The target was a TerB-C domain-containing protein from Oscillatoriales.

Target sequence, possibly a single domain of the protein: MNDSANKFLLSMLLAIKELDSPLNAEENENLYIAGQQLSLDPTAWETDIEPTLMEIINNNPSLNTVFQNINSKLEKIDEIPQNLIPNTEEITALIPTEENQPLERPIPDIDMSDFQSNEITNAAIQIISSPEPSETVKKISKFDKLLNLISQKYSDNK

Starting minibinder sequence: DEEEKLRRLLEFIEQFFFVFQKFFKRRMKRLEKSGDGDSPEDLVEETEATFERMLRRFLERLMRFMERLQ

A model of the two together, with the target as the first chain:
């Protein structure tokens, strides 16, 4: 995954976190599909994965507004602080288990050997493939710190 | 126990077929729109390559999942 794709994924995760309302069932389903496609074949980013994610964003005006705002700020950052990206163990601890929630679809079985060398890509796969992406992402305190960092740009405060 | 293992296996397989169903639906839509912009032959080749990569990875995950069910 290249740097542009990583910023896209991170912008989307942060936008979902910032959104006041949860995503609807169709949106969660399409996130799940994109997450599974990303885990199965990341080389399909341009042909299948990004278009699926962009459809979700374009069809949700509130999400789109937040996404565009966050993405424009992330594009101004040369390096994303890796210490503000959760690892797979931190995310796994936040995902509901089958016993704790009724689910309309099977819980995805993401094998650690399917993960990429890129922590942002791995976080995105885990979160958007999870049963409750909004609930999971809102529990990630590292993303609160990242949002504060990108909001502290001097031009944004004026 | 045996009933639960079968249920988990079927749910795992169903999850994969759902993902592939959506993949092919998207590719069919692209084929319907490909009149002037994209070669249908190139789209078929790209679809086959992507499907093969996803299927191979899915089969690897299925084998590991079945080992865990043992």
């Amino acid at each position: 995954m290249n740097d542009s794709a990583n910023k896209f994924l991170l912008s989307m995760l942060l936008a979902i976190k910032e959104l006041d309302s949860p995503l609807n069932a169709e949106e969660n389903e399409n996130l799940y599909i994109a997450g599974q496609q990303l885990s199965l074949d990341p080389t399909a980013w341009e042909t299948d994965i990004e278009p699926t994610l962009m459809e979700i964003i374009n069809n949700n005006p509130s999400l789109n507004t937040v996404f565009q705002n966050i993405n424009s700020k992330l594009e101004k950052i040369d390096e994303i602080p890796q210490n503000l990206i959760p690892n797979t163990e931190e995310i796994t601890a936040l995902i509901p288990t089958e016993e704790n929630q009724p689910l309309e679809r099977p819980i995805p079985d993401i094998d650690m050997s399917d993960f990429q060398s890129n922590e942002i890509t791995n976080a995105a796969i885990q979160i958007i493939s999870s049963p409750e992406p909004s609930e999971t992402v809102k529990k990630i305190s590292k993303f609160d710190k990242l949002l504060n960092l990108i909001s502290q740009k001097y031009s944004d405060n004026k | 126990d045996e009933e639960e293992k079968l249920r988990r296996l079927l749910e795992f397989i169903e999850q994969f077929f759902f993902v592939f169903q959506k993949f092919f639906k998207r590719r069919m839509k692209r084929l319907e729109k490909s009149g002037d912009g994209d070669s249908p032959e190139d789209l078929v080749e790209e679809t086959e390559a992507t499907f093969e990569r996803m299927l191979r990875r899915f089969l690897e995950r299925l084998m590991r999942f079945m080992e865990r069910l043992q």

All structures and outcomes described here were predicted computationally, and none was measured in an experiment.

In round 1, the binder substitutions F17->L/R57->K were predicted to be beneficial, and the variant became the current lead. Position 17, in helix 1, had no stable target contact before or after. In helix 2, K57 kept the arginine's packing against target L40 and its salt bridge to D114, but lost the hydrogen bond to the S39 backbone. Binder R61 meanwhile shifted its packing from target L40 to S39. These changes did not clearly explain the gain.

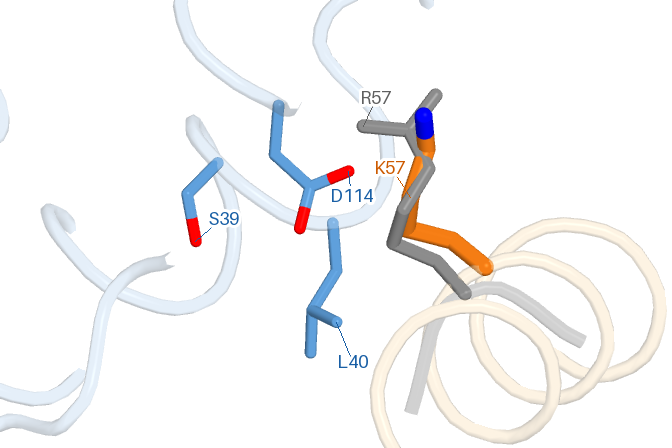
R57->K near target S39, L40 and D114, with the old side chain in gray, the new one in orange and target residues in blue. These views use one predicted model apiece and draw its polar contacts as dashes; the discussion ignores those that don't recur across predictions.

Round 2 introduced V19->I/R26->K, which increased predicted affinity and was carried forward. Both positions lay in helix 1. Valine had touched only target Q36, whereas the larger isoleucine also reached Y32 and I33. K26 preserved the hydrogen bond to target T52 and the salt bridge to E55. Broader hydrophobic packing was a plausible contributor, although neither substitution was tested alone.

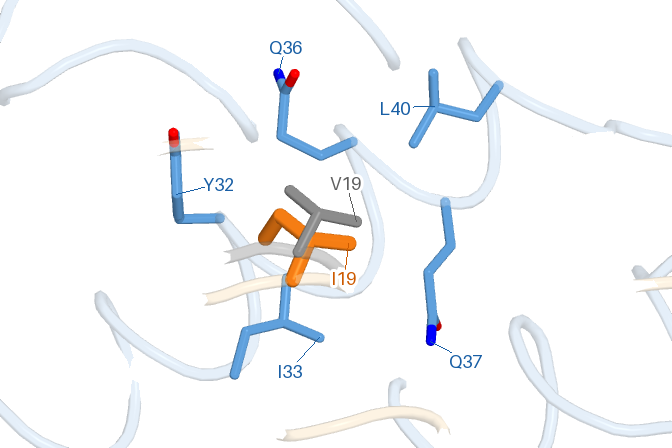
V19->I beside target Y32, I33, Q36, Q37 and L40.

In round 3, F23->H/M54->W was predicted to be strongly deleterious and was discarded. In the current lead, F23 rested against target D48 and M54 against target L40, but the variant could not be placed reliably. Histidine may have been too polar for the first site, or tryptophan too bulky to replace a flexible methionine at the second.

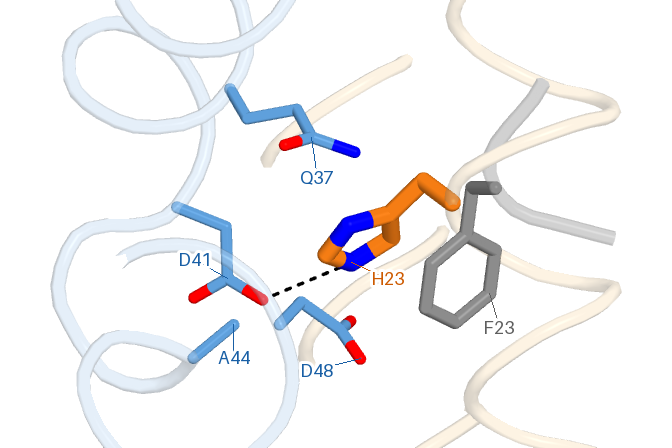
F23->H with target Q37, D41, A44 and D48.

The round 4 pair, F16->W/R30->N, greatly underperformed the current lead in silico. Tryptophan still lay against target L40, but the shorter asparagine lost the arginine's hydrogen bond to the backbone of target T47. Elsewhere, binder K57 lost its salt bridge to target D114, binder K22 gained one to E29, and binder F23 moved from target D48 to Q37. The lost polar contacts may have outweighed the gains.

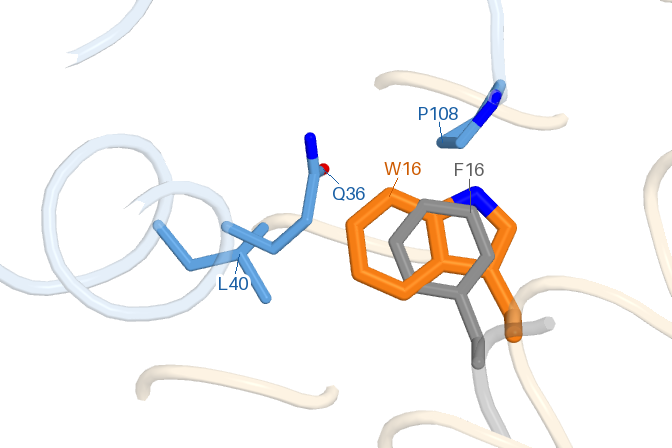
F16->W near target Q36, L40 and P108.

Round 5 combined E11->D/I19->R/K22->V/E46->K, and predicted affinity fell sharply. No dependable binding mode emerged. Binder E11 had made no stable contact, but I19 had covered target Y32, I33 and Q36, K22 had leaned on target I33, and E46 on target T47. A charged arginine on the largely nonpolar patch was one likely liability, inseparable from the other changes.

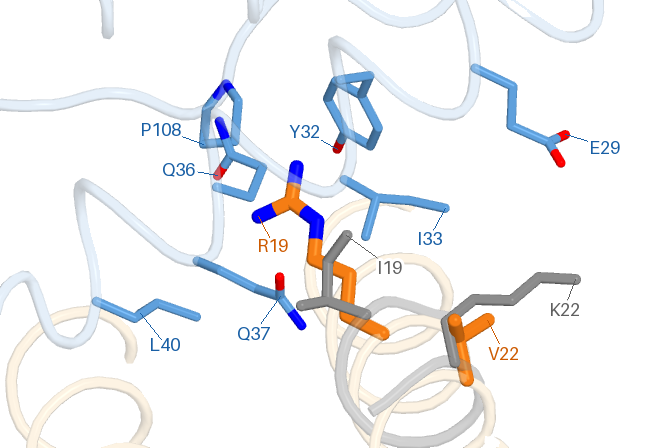
I19->R/K22->V, overlaid on the earlier design's pose, with target E29, Y32, I33, Q36 and Q37.

For F18->R/R27->Y in round 6, the predicted effect was strongly negative, and the binder's position became uncertain. The F18 ring had lain across target E29, Y32 and I33, while R27 had hydrogen-bonded to target T47 and paired with D48. The substitutions put a charge where a ring had packed and a neutral ring where a charge had paired, and either could have been costly.

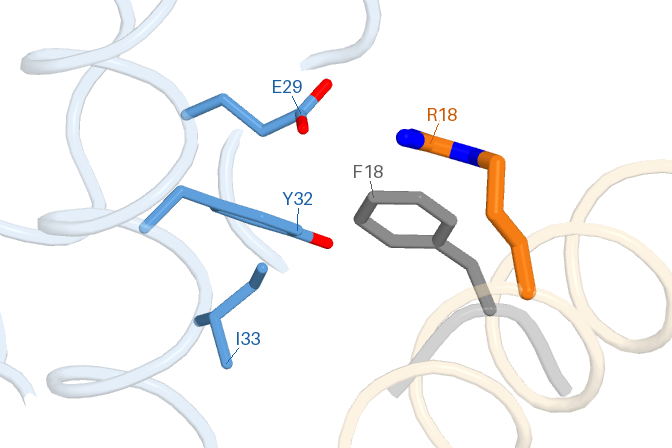
F18->R, overlaid on the earlier design's pose, with target E29, Y32 and I33.

In round 7, R61->V/R64->K was predicted to destabilize the complex severely. From helix 2, R61 had hydrogen-bonded to the side chain and backbone of target S39 and formed a salt bridge with D114, while R64 had paired with target D111. Neither replacement held a stable contact, the binder shifted, and its K57 also parted from target D114. Valine has neither the reach nor the charge of arginine, which probably helped to undo this network.

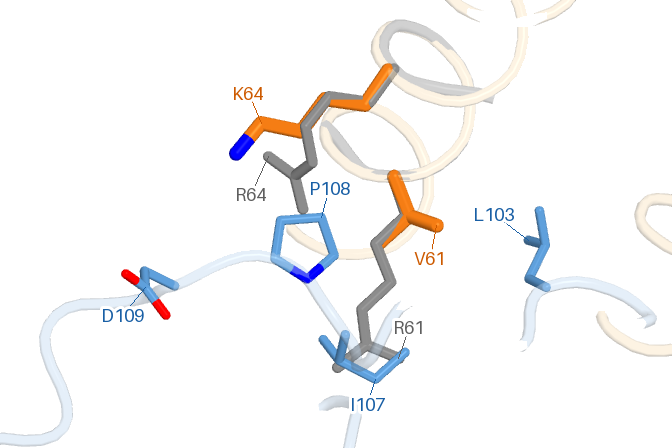
R61->V/R64->K, with the old binder overlaid on the new pose, near target L103, I107, P108 and D109.

Round 8 tested F18->I/R53->M, which lowered predicted affinity substantially and gave no reliable complex. Binder R53, in helix 2, had packed against target D41, formed a salt bridge with it and hydrogen-bonded to T43. Methionine could supply neither polar interaction. Isoleucine also removed the flat ring facing target Y32 and I33, so the cause remained ambiguous.

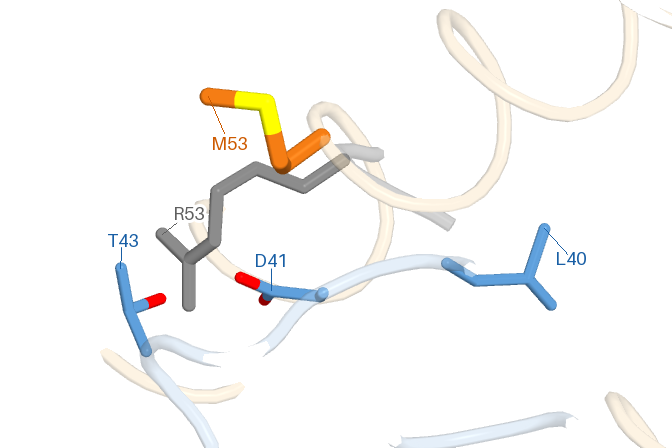
R53->M beside target L40, D41 and T43.

The substitutions of round 9, E11->W/R53->L, were predicted to be highly deleterious. The binding geometry was unresolved. Because binder E11 had lacked a stable contact, the simpler explanation was that leucine could not replace the arginine's bonds to target D41 and T43. A steric penalty from the tryptophan could not be excluded.

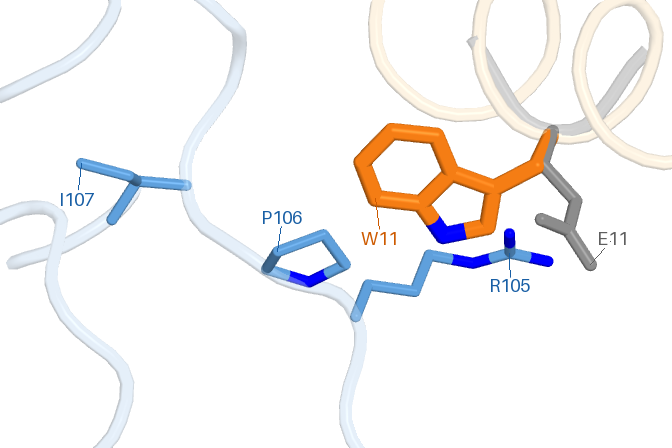
E11->W, overlaid on the earlier design's pose, near target R105, P106 and I107.

In round 10, R27->Q/R53->S fell far short of the current lead in silico, with no trustworthy placement. The binder arginines had formed salt bridges with target D48 and D41, respectively. Both replacements were polar but shorter and neutral, suggesting that polarity alone was insufficient opposite at least one of these aspartates.

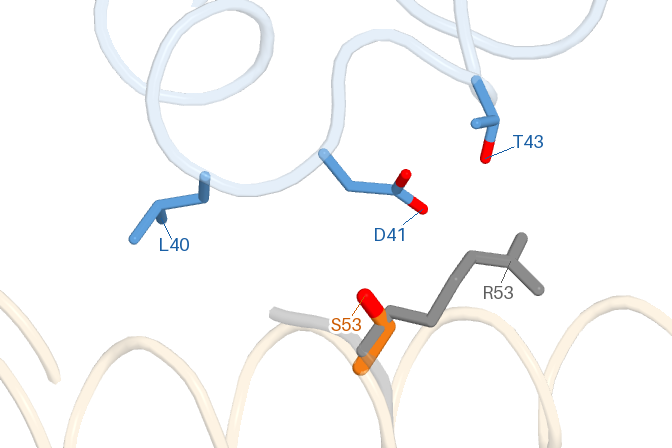
R53->S, overlaid on the earlier design's pose, with target L40, D41 and T43.

Round 11 brought F16->Q/K57->F and a large negative predicted effect. Both original residues had packed against target L40, and K57 had also paired with D114. The new contacts could not be determined, but glutamine presumably offered the leucine a poorer nonpolar surface, and phenylalanine had no charge for the aspartate.

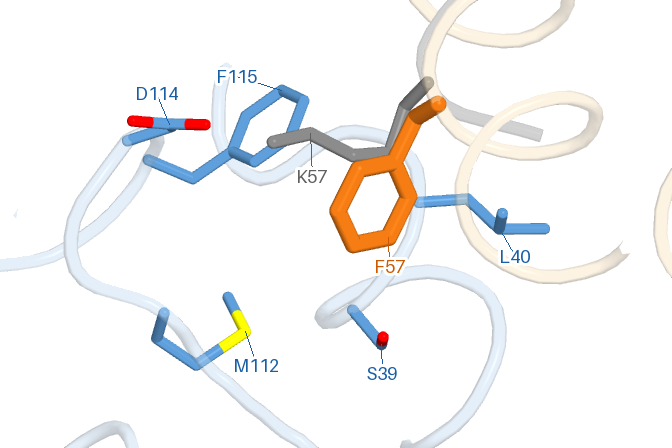
K57->F among target S39, L40, M112, D114 and F115.

With Q15->H/R53->E in round 12, the complex was predicted to be greatly destabilized, and its arrangement was uncertain. Binder Q15 had only grazed target Y32, R105 and P106. The charge reversal at position 53 seemed the likelier cause, since it would set a carboxylate opposite target D41 and turn attraction into repulsion.

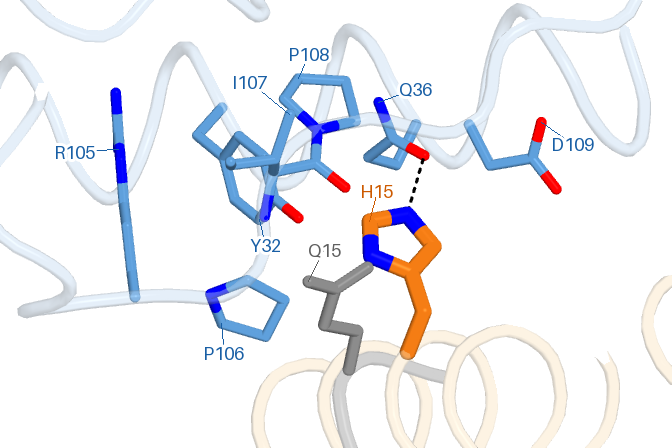
Q15->H near target Y32, Q36, R105 and P106.

In round 13, F18->W/R64->K decreased predicted affinity, plainly though not drastically. Tryptophan covered target E29, Y32 and I33 as phenylalanine had, and binder K22 gained a salt bridge to E29. K64 gave up the arginine's packing and ion pair with target D111, pairing with D114 instead. The loss at D111 or a poorer fit of the larger ring could have been responsible.

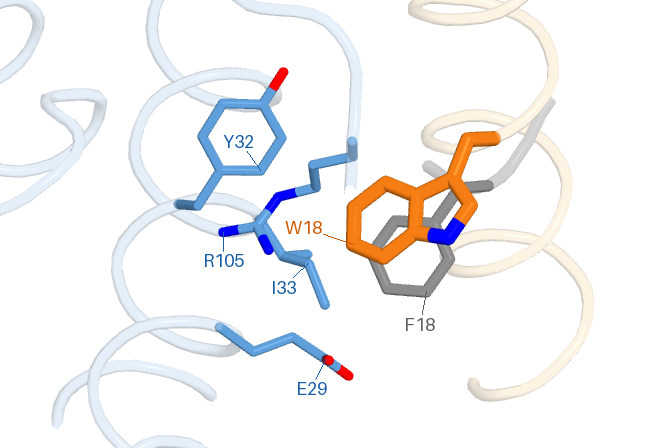
F18->W against target E29, Y32, I33 and R105.

The round 14 variant, E14->I/F20->L, was predicted to be neutral and was not retained. Position 14 had no stable contact in either form, and leucine lost only the phenylalanine's marginal contact with target L40. Binder Q15 gained a hydrogen bond to target Y32 without evident net benefit. Both substituted positions in helix 1 appeared peripheral.

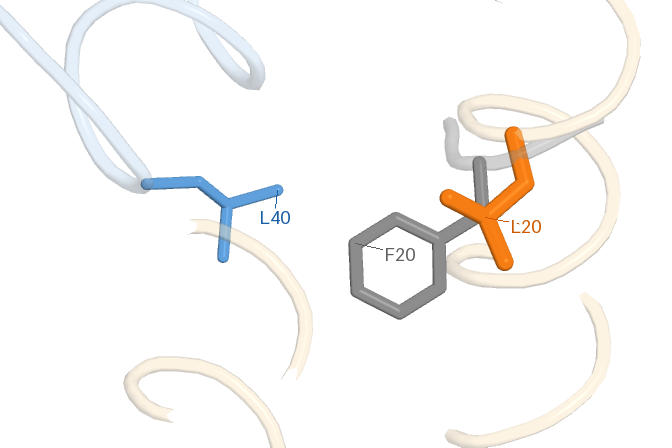
F20->L near target L40.

Round 15 applied E14->W/Q15->M/R53->Y/R68->Y, which markedly underperformed in silico and yielded no credible binding mode. Binder E14 and Q15 had made little or no contact, whereas R53 and R68 had formed salt bridges with target D41 and D109, respectively. Neutral tyrosines probably suited these acidic loops poorly. Every variant lacking R53 had fared badly, although each carried other substitutions too.

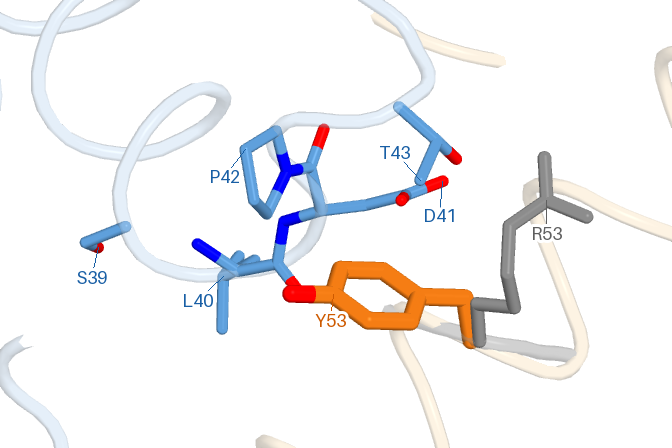
R53->Y, overlaid on the earlier design's pose, with target S39, L40, D41, P42 and T43.

In round 16, I19->V/E46->D left predicted affinity essentially unchanged, and the current lead was kept. Valine withdrew from target Y32 and I33 to touch only Q36, and the shorter aspartate merely brushed target T47. Unless the two effects cancelled, the extra packing by isoleucine mattered little, and R26->K may have contributed to the gain in round 2.

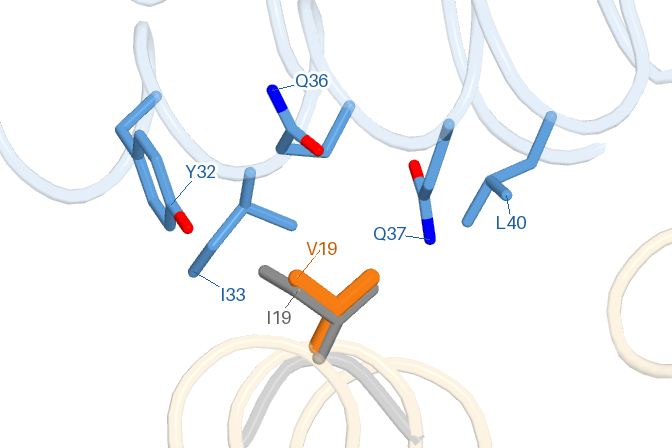
I19->V beside target Y32, I33, Q36, Q37 and L40.

For I19->L/R30->Y/K57->R/F65->Y in round 17, the predicted effect was strongly negative. Leucine touched target I33 and Q36 but not Y32, and the neighboring binder F18 lost target E29 and Y32. Y30 lacked the hydrogen bond to the target T47 backbone, R57 packed against target L40 without pairing with D114, and position 65 remained out of contact. New packing of binder F23 on target Q37 and binder R61 on target L40 apparently did not offset losses spread over both helices.

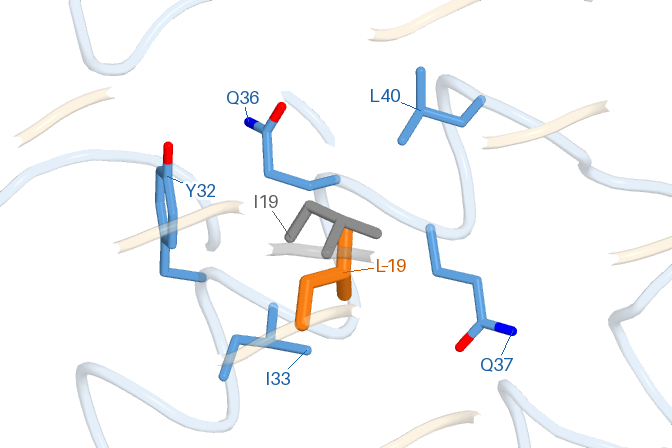
I19->L with target Y32, I33, Q36, Q37 and L40.

In round 18, F12->A/F18->Y/T50->I/F65->L was predicted to stabilize the complex, displacing the lead held since round 2. Y18 kept the ring's packing against target E29, Y32 and I33 and added a hydrogen bond to E29. In helix 2, T50 had only skimmed target D41, A44 and D48, whereas isoleucine packed against the small nonpolar A44. Position 12 had no stable contact in either form, and L65 came into slight contact with target D109. Y18 and I50 offered the most plausible explanations, but neither was isolated.

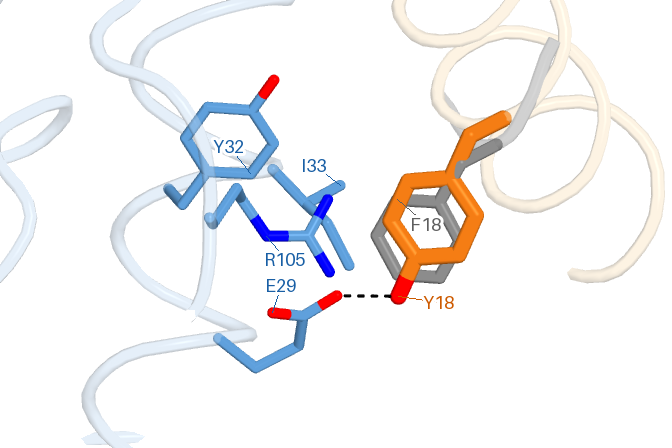
F18->Y against target E29, Y32, I33 and R105.

This variant was the best overall and far outperformed the starting design in silico. It carried F12->A/F17->L/F18->Y/V19->I/R26->K/T50->I/R57->K/F65->L, and its interface was modelled with confidence.

Final sequence: DEEEKLRRLLEAIEQFLYIFQKFFKKRMKRLEKSGDGDSPEDLVEETEAIFERMLRKFLERLMRLMERLQ

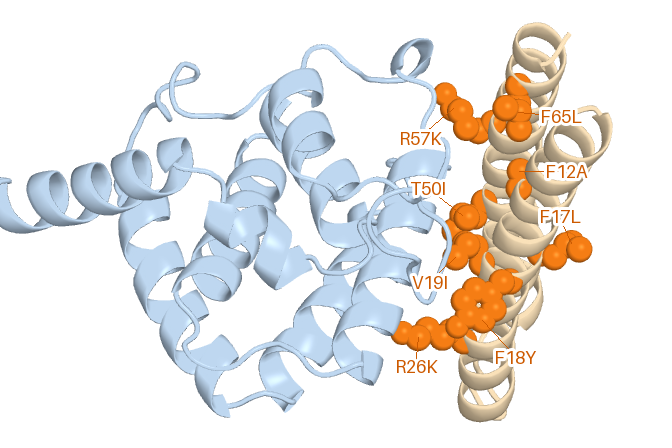
The whole final complex, with the target in pale blue, the binder in pale orange and side chains that differ from the start as orange spheres.

Taken together, the predictions favored a binder that met the target's acidic residues with long, positively charged side chains. On helix 2, binder R53 engaged target D41 and T43, K57 and R61 converged on target D114, R61 also bonded to target S39, and R64 and R68 addressed the target loop bearing D109, D111 and D114. On helix 1, binder R8 paired with target D109, K26 engaged target T52 and E55, and R27 and R30 paired with target D48, with R30 also bonding to the T47 backbone.

Alongside these charges, the predictions favored moderately sized packing residues. These were an aromatic ring at binder position 18 over target Y32 and I33, with tyrosine also bonding to E29, isoleucine or valine at 19, F16 and M54 against target L40, and I50 against target A44. Binder positions 12, 14, 17, 20 and 65 tolerated at least some change. With the caveat that substitutions were always made in combination, the predictions argued against removing the positive charge at binder positions 27, 30, 57, 61 and especially 53, placing arginine at 18 or 19, and enlarging 16, 18 or 54 to tryptophan.